# Tuning a minibinder against a bacterial thiol peroxidase

The chemical problem at this site is that greasy and charged groups sit side by side. Much of the surface is loop, with aromatic and aliphatic side chains among lysines, arginines and acids. A binder has to cover the nonpolar patches without stranding the polar groups around them.

The target is a bacterial thiol peroxidase: MKPIHSIILAFATFFLTACATSGFTYKDFKVSKGNAEAGTGKTVVFGSSHLQLEGTPIKMGDTLRDAKLTTMPPGFKLVSLTEGKGKVRIVSIVPSLDTKVCEQQTHYLSEKNRGLDRDVQLITVSVDTPFAQKRFAEEANIRNVTFLSDYRGGDFGRAHGLLVPDLHLLARSVMVVDKDNVVRYLQVVPELASMPDMERAFEEARKVAGLPPPASAMSSSSGSMGGGY

The starting design is an 85-residue helical minibinder: GLDDYSDEELEKLFEEYEAPGMKRENRKIRKVMEEHRARRAAAGLDDDDPEEDMRVFMEARAADPDAKLLSNPEASRAAFKEQLQ

Folding the sequences together gives this model.
Amino acid sequence: MKPIHSIILAFATFFLTACATSGFTYKDFKVSKGNAEAGTGKTVVFGSSHLQLEGTPIKMGDTLRDAKLTTMPPGFKLVSLTEGKGKVRIVSIVPSLDTKVCEQQTHYLSEKNRGLDRDVQLITVSVDTPFAQKRFAEEANIRNVTFLSDYRGGDFGRAHGLLVPDLHLLARSVMVVDKDNVVRYLQVVPELASMPDMERAFEEARKVAGLPPPASAMSSSSGSMGGGY
Amino acid sequence: GLDDYSDEELEKLFEEYEAPGMKRENRKIRKVMEEHRARRAAAGLDDDDPEEDMRVFMEARAADPDAKLLSNPEASRAAFKEQLQ
């Protein structure tokens, strides 16, 4: 019996390796560890510009506010994030998915959460139209993120003090919302063009959801896990 | 507010009043961003410049009449309510 299947396996391995390397390529964008304040009278920085924020400031410990967002087609529906009561959520807020940092922030949320998405709902909010959000999700092959649009006047942004009215964009942010709609973690990124600290947001979401550290960070031994069952 | 509309009225708002402008904006913005990135690549610039990338986006959207209409909720709602009558 000749091992002809070894030659076929080698060809198949070559093709699979080529397909695996064609995924999203992460860039070395600046990651901000800082935190700005939300709300009217506060600013975020874009290049040399100080961009005014508008709305009622959201802070850690506040209850998430009711503001309508639009789902992507088909079936354009108005929903509020407060309807997600009973689930822990990460709300990733980006200026626009048509820009590189926002694209990477959203890929990071979808791909680098190390299984968090089994227990925590992942949400991206932007002022992009629902059609632009749908195009992005399809092209990015992202299926574990809920995309919600604030395109109609930035009502969500204004309700949380994250609207940049001069540009009709949302200040880049990440929040973790618990099962009772309480904000347990908030980063408003001080420099609009910088990545948020996504790893800190994931860490805080795991704590809020009562989840252990990711499997790759845990040592597997019977002694250290003896109380875990 | 939008809470005053039935599901049928909201679907009509999206499909008849808003969707054509959204689709036009989507195509225009995408073309501008793709051309910007192609120009950077042709110039041998192999790093991204996130501030310039966002600036090109912001300028393209500020110039787009479809984007201005969709971002003005009072004008949009008033026009839609008139259409419903």
């Amino acid at each position: 019996m000749k091992p002809i299947h070894s030659i076929i396996l080698a060809f198949a391995t070559f093709f699979l390796t080529a397909c695996a390397t064609s995924g999203f390529t992460y860039k070395d964008f600046k990651v901000s560890k800082g935190n700005a304040e939300a709300g009217t009278g506060k600013t975020v920085v874009f290049g040399s510009s100080h961009l005014q924020l508008e709305g009622t400031p959201i802070k850690m410990g506040d209850t998430l506010r009711d503001a309508k967002l639009t789902t992507m087609p088909p079936g354009f529906k108005l929903v509020s994030l407060t309807e997600g009561k009973g689930k822990v959520r990460i709300v990733s807020i980006v200026p626009s998915l048509d820009t590189k940092v926002c694209e990477q922030q959203t890929h990071y949320l979808s791909e680098k959460n190390r299984g968090l998405d089994r227990d925590v709902q992942l949400i991206t909010v932007s002022v992009d139209t629902p059609f632009a959000q749908k195009r992005f999700a399809e092209e990015a092959n992202i299926r574990n993120v809920t995309f919600l649009s604030d395109y109609r006047g930035g009502d969500f942004g204004r309700a949380h003090g994250l609207l940049v009215p001069d540009l009709h964009l949302l200040a880049r942010s990440v929040m973790v919302v618990d099962k009772d709609n309480v904000v347990r973690y908030l980063q408003v990124v001080p420099e609009l063009a910088s990545m948020p600290d996504m790893e800190r947001a994931f860490e805080e979401a795991r704590k809020v959801a009562g989840l252990p550290p990711p499997a790759s960070a845990m040592s597997s031994s019977s002694g250290s896990m003896g109380g875990g069952y | 507010g939008l809470d005053d509309y039935s599901d049928e009225e909201l679907e009509k708002l999206f499909e008849e009043y808003e969707a054509p402008g959204m689709k036009r904006e989507n195509r225009k913005i995408r073309k501008v961003m793709e051309e910007h990135r192609a120009r950077r690549a042709a110039a041998g610039l192999d790093d991204d410049d996130p501030e310039e990338d966002m600036r090109v986006f912001m300028e393209a959207r500020a110039a787009d009449p479809d984007a201005k209409l969709l971002s003005n909720p009072e004008a949009s709602r008033a026009a839609f309510k008139e259409q419903l009558q």

All structures and outcomes here are computational predictions, with no assay behind them. Each round modifies the current lead, the best design up to that point. Target residues are labelled as such, and all others belong to the binder.

## Round 1: L2D/D3P/M58V/S71Q

Near the N-terminus, L2 touches target L78 and R152, while D3 grazes target K68. M58 in helix 2 covers target F46, L167 and L169, and S71 in helix 3 meets target H168.

Relative to the starting design, these substitutions seem to leave predicted complex formation unaffected. D2 and P3 make little contact, V58 reaches only target L167, and Q71 stays against target H168. The lost packing is apparently dispensable here, but the starting design remains the current lead.

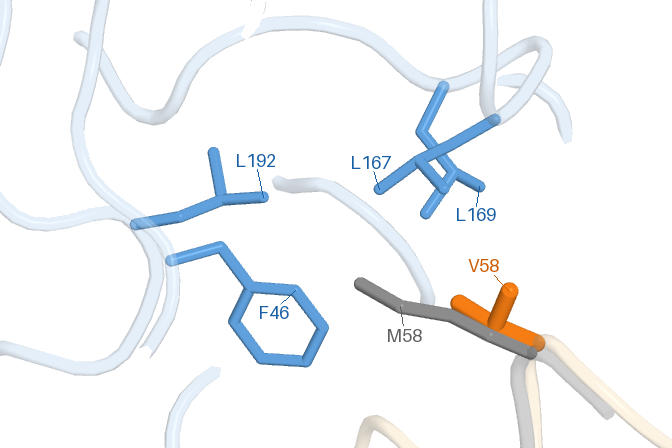
M58V beside target F46, L167, L169 and L192, with the old side chain gray, the new one orange and target residues blue. These views use one predicted model apiece and draw its polar contacts as dashes; only those that persist from model to model count as bonds in the text.

## Round 2: S71L

S71, the small polar neighbor of target H168, becomes leucine. The predicted call is no difference. L71 touches the same histidine and finds no new partner, suggesting that extra hydrophobic bulk has little to bury here. The current lead stays.

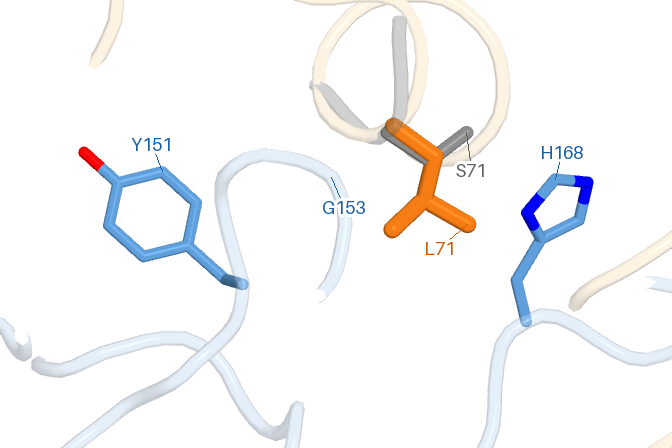
S71L with target Y151, G153 and H168.

## Round 3: E18D/N26Q/R61Y/S71A

In helix 1, E18 hydrogen bonds to target Y151 and pairs with target R152, while N26 touches target A132 and hydrogen bonds to target R135. R61 in helix 2 bonds to the backbone of target L167 and H168. S71 rests against that histidine.

Together, these substitutions are predicted to strengthen binding, and all four enter the current lead. D18 preserves the glutamate's interactions. Q26 adds contact with target F131 and a bond from its own backbone to target R135. Y61 lies against target H168 and L169, keeping the bond to the histidine's backbone, and A71 forms a backbone-to-backbone bond with target G153. A closer fit at several spots may explain the gain, but no single substitution can claim it.

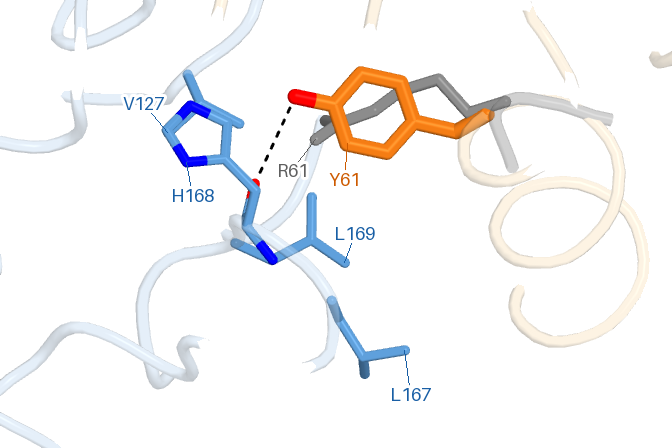
R61Y with target V127, L167, H168 and L169.

## Round 4: E11S/I29V/D48Q/L70I

E11 in helix 1 lies along target F76, K77 and L78, pairing with the lysine. I29 touches target D98, the loop residue D48 meets target F29 and pairs with target K27, and L70 contacts target Y151.

With these substitutions, the complex is predicted to form less readily, so they are dropped. Both salt bridges disappear, and V29 only brushes its partner. S11 bonds to the backbone of target F76, and I70 adds target T129. The small losses may add up, though the individual contributions are unresolved.

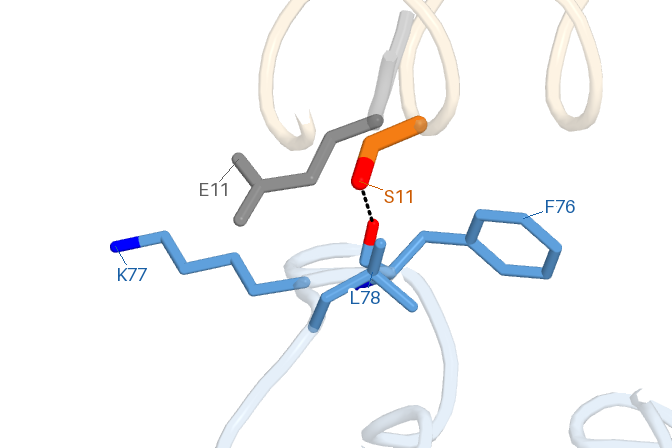
E11S with target F76, K77 and L78.

## Round 5: F14Y/K23Y/F57W/M58V

In helix 1, F14 touches target L78 and R152, and K23 lies against target F131. In helix 2, F57 covers target S96, D98, T99 and L169, next to M58 on the patch around target F46.

This set sharply impairs predicted binding and is discarded. The binder settles differently: Y14 has no lasting partner, Y23 reaches target A132 and R135, W57 loses target D98, and V58 retains only target L167. M58V was tolerated in round 1, so the added aromatic bulk, or the combination, is a likelier cause than valine alone.

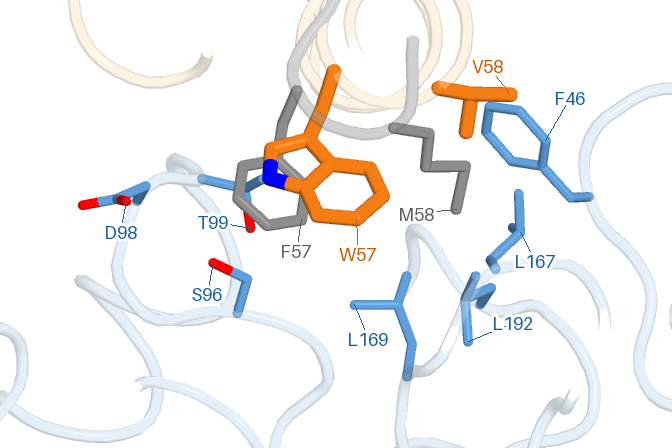
F57W/M58V with target F46, S96, D98, T99, L167, L169 and L192.

## Round 6: K23L

This round changes only K23, the lysine against target F131. The predicted binding outlook is negative, and lysine stays.

L23 touches target T129 and F131, but the binder moves. L10 and E11 now meet target F131, while F14 leaves target R152 and E15 leaves target F76. Lysine may suit this spot because its methylenes can cover a ring while its tip stays solvated. Both leucine and the earlier tyrosine accompany a changed binding geometry.

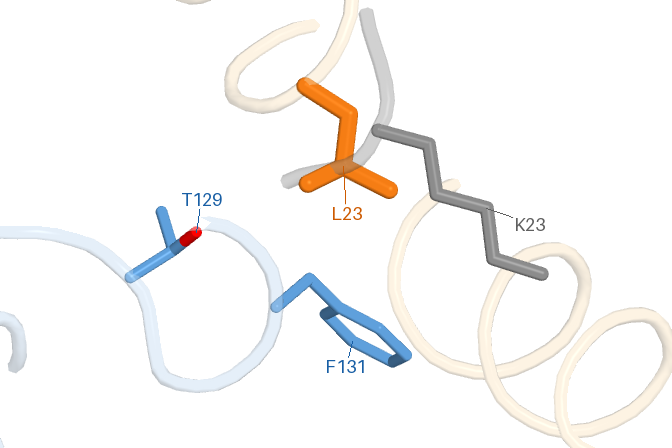
K23L with target T129 and F131.

## Round 7: L10Y/E11T/D18S/D48E

L10 and E11 both touch target L78. E11, D18 and D48 form salt bridges with target K77, R152 and K27, respectively.

Relative to the current lead, predicted complex formation seems unaffected, and nothing is carried forward. Y10 and S18 lose steady contact, T11 keeps only target L78, and E48 touches target K27 and F29 without the salt bridge. These ion pairs appear expendable, perhaps because water competes for them. That also argues against blaming round 4 on salt bridges alone.

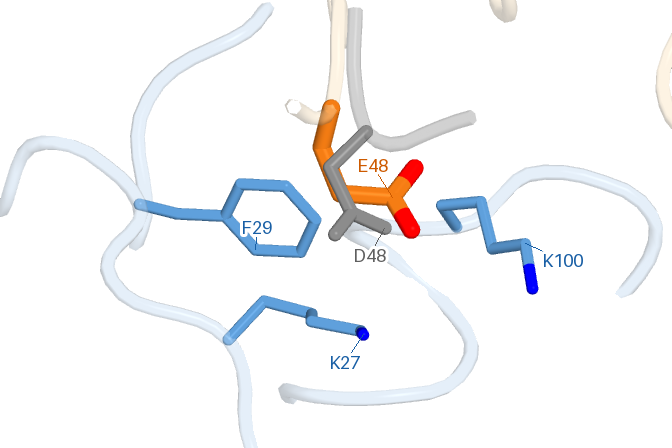
D48E with target K27, F29 and K100.

## Round 8: L10M/F14L/M33R/R37Q

All four positions lie in helix 1. L10 and F14 touch target L78, M33 grazes target D98, and R37 bonds to that aspartate's backbone while lying against target K100.

The predicted call is far worse, and the set is dropped. No reliable binding geometry emerges, so the new contacts are unknown. Disturbing two separate stretches of the helix at once may be too much.

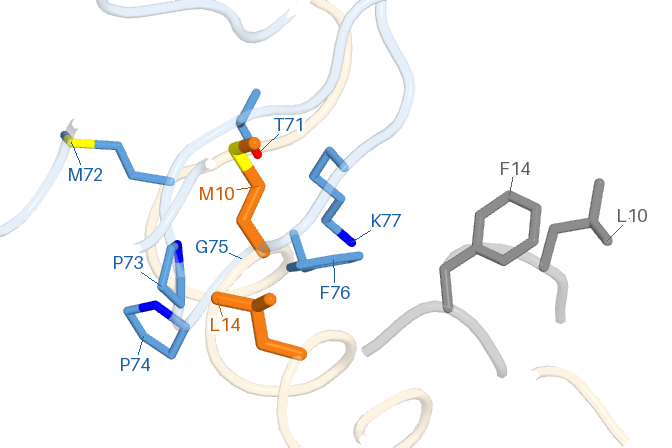
F14L/L10M overlaid on the earlier design's pose, beside the target segment from T71 to K77.

## Round 9: Q26H/R37K/M58F/S76L

Q26 touches target F131, A132 and R135, hydrogen bonding to the arginine. R37 bonds to the backbone of target D98, M58 covers target F46, L167 and L169, and S76 in helix 4 has no regular partner.

These substitutions are expected to weaken binding and are not kept. H26 loses the hydrogen bonds and target F131, and K37 disengages. F58 retains methionine's partners, L76 gains target R152, and Y61 loses its packing against target H168. Rigid rings may fit less well than the flexible side chains they replace, though neither is tested alone.

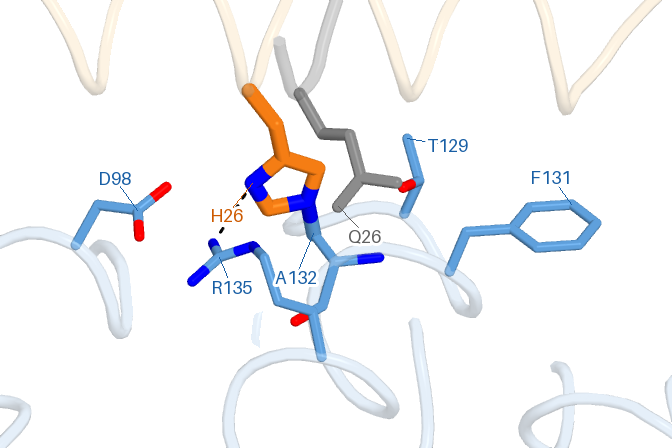
Q26H with target D98, T129, F131, A132 and R135.

## Round 10: P50V/D53A/M58F/L70I

In helix 2, P50 sits against target F29 and V101, D53 bonds to the backbone of target K100, and M58 covers the patch around target F46. L70 touches target Y151.

With these substitutions, the complex is predicted to form much less readily, so the current lead stands. The variant cannot be placed with confidence. Alanine cannot reproduce the aspartate's hydrogen bond, but M58F and L70I each appeared in an earlier losing set, leaving several suspects.

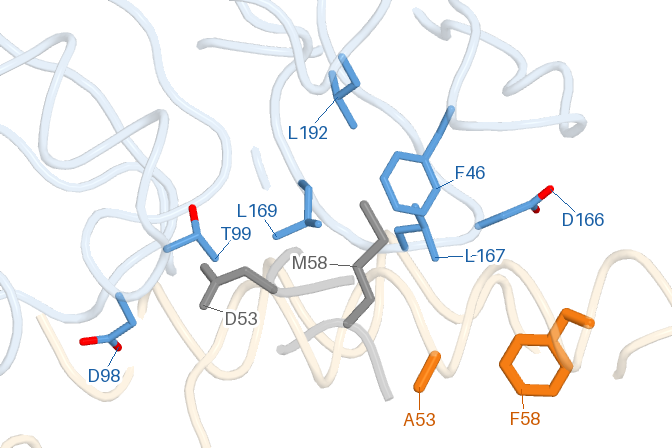
M58F/D53A overlaid on the earlier design's pose, with target F46, D98, T99, L167 and L169 among the neighbors.

## Round 11: P20A

P20 sits within helix 1 and has no persistent target contact. Replacing it improves predicted binding, and P20A joins the current lead.

A20 does not engage the target either, and the contacts do not explain the gain. Proline lacks the amide hydrogen that a regular helix uses, so alanine may steady the segment that presents A19, M22 and K23 to target F131.

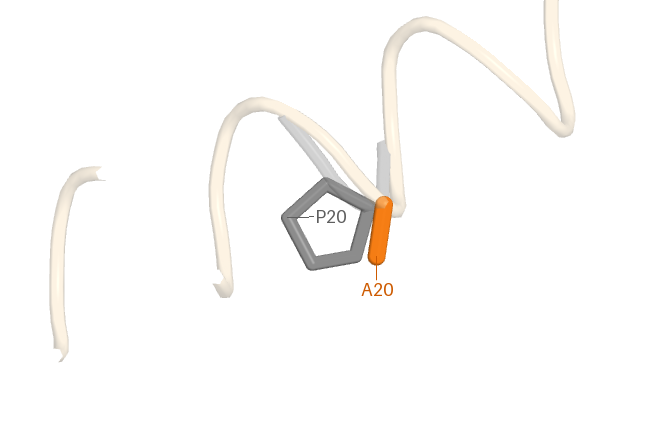
P20A, with no target residue close enough to be drawn.

## Round 12: F57W

F57 covers target S96, D98, T99 and L169. For tryptophan here, the predicted binding outlook is neutral, and phenylalanine stays.

W57 gains a hydrogen bond to target S96 but loses target D98, while Y61 loses target L169. These changes may cancel. Tryptophan alone is therefore unlikely to explain round 5.

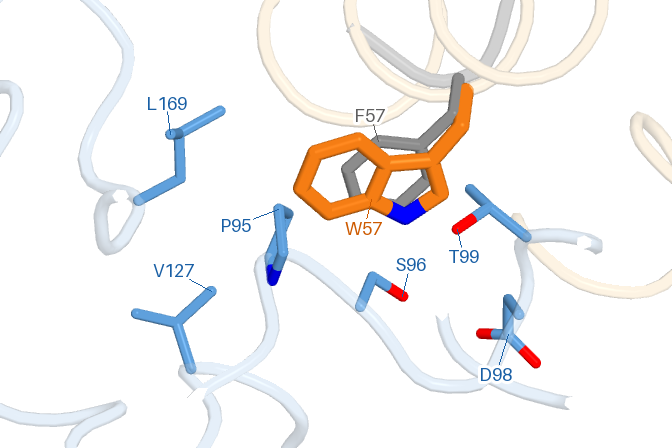
F57W with target P95, S96, D98, T99, V127 and L169.

## Round 13: R37K

R37 bonds to the backbone of target D98 and lies against the similarly charged target K100. Relative to the current lead, lysine seems to leave predicted complex formation unaffected and is not adopted.

K37 loses the bond and the packing but remains near that positive charge. The arginine's bond appears optional, which points to the other substitutions in round 9.

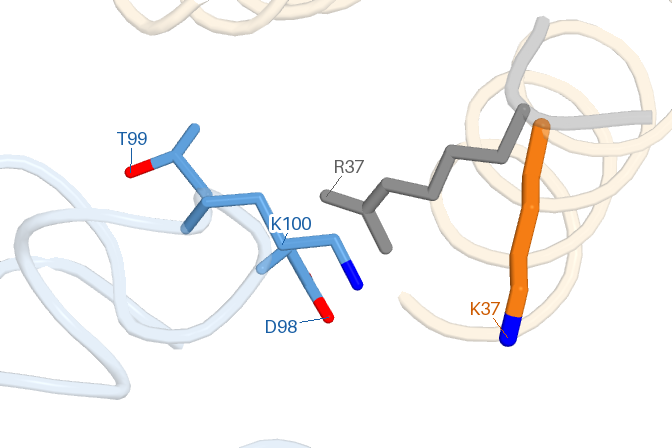
R37K with target D98, T99 and K100.

## Round 14: D18E/A19G/E25Q/A71M

D18 engages target Y151 and R152, A19 touches target F131, and E25 grazes target T129. A71 meets target H168 and bonds to the backbone of target G153.

The predicted call is no difference, leaving the current lead unchanged. E18, Q25 and M71 reproduce the earlier contacts, while G19 largely withdraws from the ring. The bond at position 71 runs between backbones, which may explain why a longer side chain is tolerated.

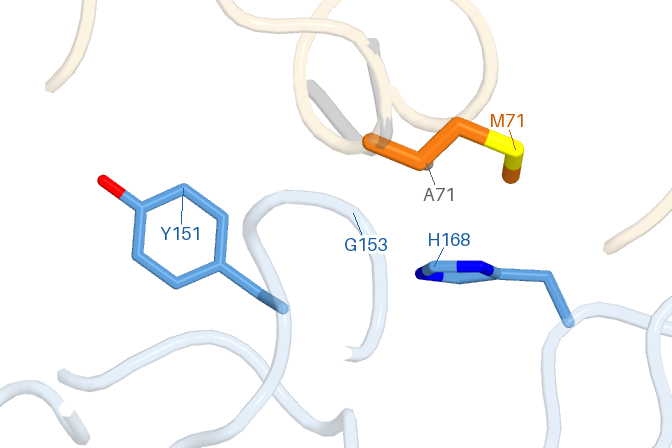
A71M with target Y151, G153 and H168.

## Round 15: R30Y/D48S/E51Q/A71M

R30 in helix 1 lies against target R135 and forms a salt bridge with target E139. D48 touches target F29, E51 touches target F46, and A71 adjoins target G153 and H168.

This set is predicted to weaken binding greatly and is dropped. No dependable complex emerges. Since A71M was just tolerated, suspicion falls on the other three, each of which removes a charge. Losing the pairing with target E139 is one plausible cause.

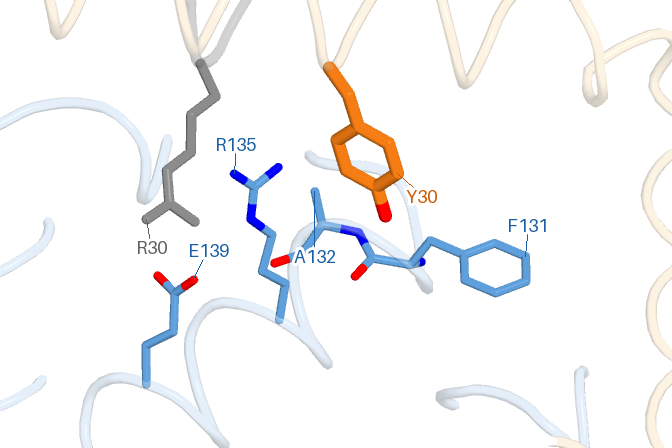
R30Y overlaid on the earlier design's pose, with target F131, A132, R135 and E139.

## Round 16: Q26E/R55V/Y61M/P73H

Q26 touches target F131 and A132, and R55 touches target F46. Y61 lies against target H168 and L169, bonding to the histidine's backbone. P73 in helix 4 meets target R152 and G153.

With these substitutions, the complex is expected to form less readily, so they are not kept. E26 gains a salt bridge with target R135 but loses target F131. V55 keeps its partner, M61 disengages, and H73 retains only target R152. The new ion pair apparently cannot offset the lost packing and hydrogen bond.

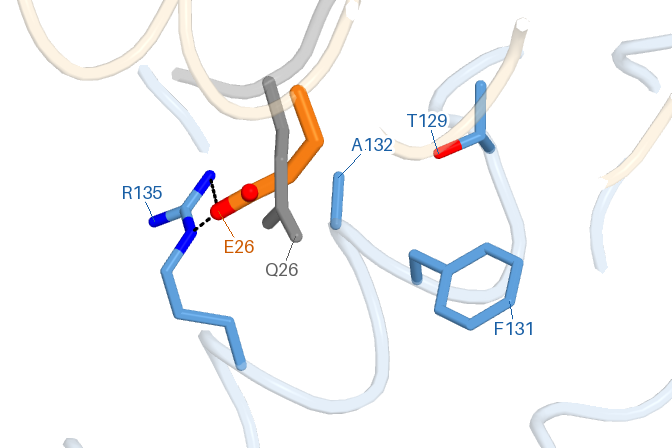
Q26E with target T129, F131, A132 and R135.

## Round 17: Q26R/P50D/M54E/F57L

Q26 touches target F131 and A132, and P50 meets target F29 and V101. M54 nestles among target F46, P95 and L192, while F57 covers the loop around target S96.

These substitutions severely impair predicted binding and are discarded. No credible arrangement remains to inspect. Two acids replace residues on nonpolar surface, where shedding water would be costly, and R26 could be repelled by target R135. Any of these, or the loss of the ring at 57, may contribute.

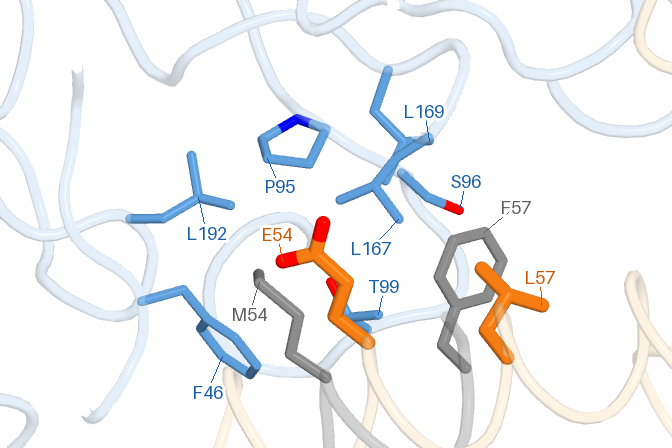
M54E/F57L overlaid on the earlier design's pose, with target F46, P95, S96, T99, L167, L169 and L192.

## What this target wants from a binder

The best design overall carries E18D/P20A/N26Q/R61Y/S71A. It is predicted to bind better than the starting design, with a confidently modelled interface.

Its sequence is: GLDDYSDEELEKLFEEYDAAGMKREQRKIRKVMEEHRARRAAAGLDDDDPEEDMRVFMEAYAADPDAKLLANPEASRAAFKEQLQ

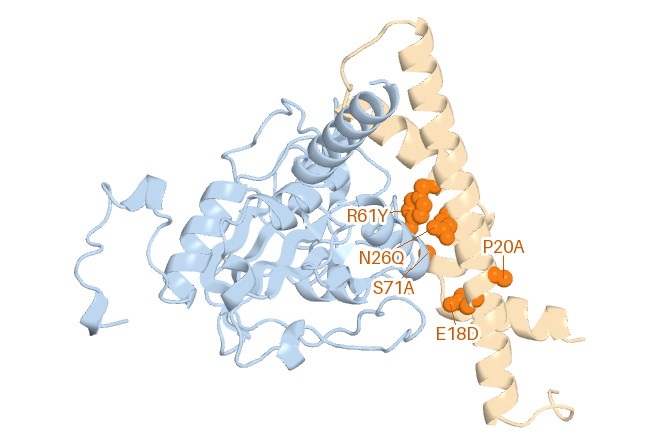
The whole final complex, with the target pale blue, the binder pale orange and side chains that differ from the start as orange spheres.

In helix 2, the predictions favor nonpolar coverage by P50, M54 and M58 around target F29, F46 and L167, plus an aromatic residue at 57. D53 and Y61 supply hydrogen bonds to the backbone of target K100 and H168.

In helix 1, they favor alanine over proline at 20 and lysine at 23 against target F131. The best design also keeps M22 across target F131 and Y151, a neutral amide at 26, and R30 paired with target E139. Position 18, position 71 and lysine at 37 offer more latitude.

The predictions argue against leucine at 23 and, more tentatively, against acids at 50 and 54, phenylalanine at 58, or losing R30 or Y61. Those latter cautions come from combined substitutions. An extra salt bridge or hydrogen bond is not enough by itself to expect tighter binding, especially if it comes at the expense of existing packing.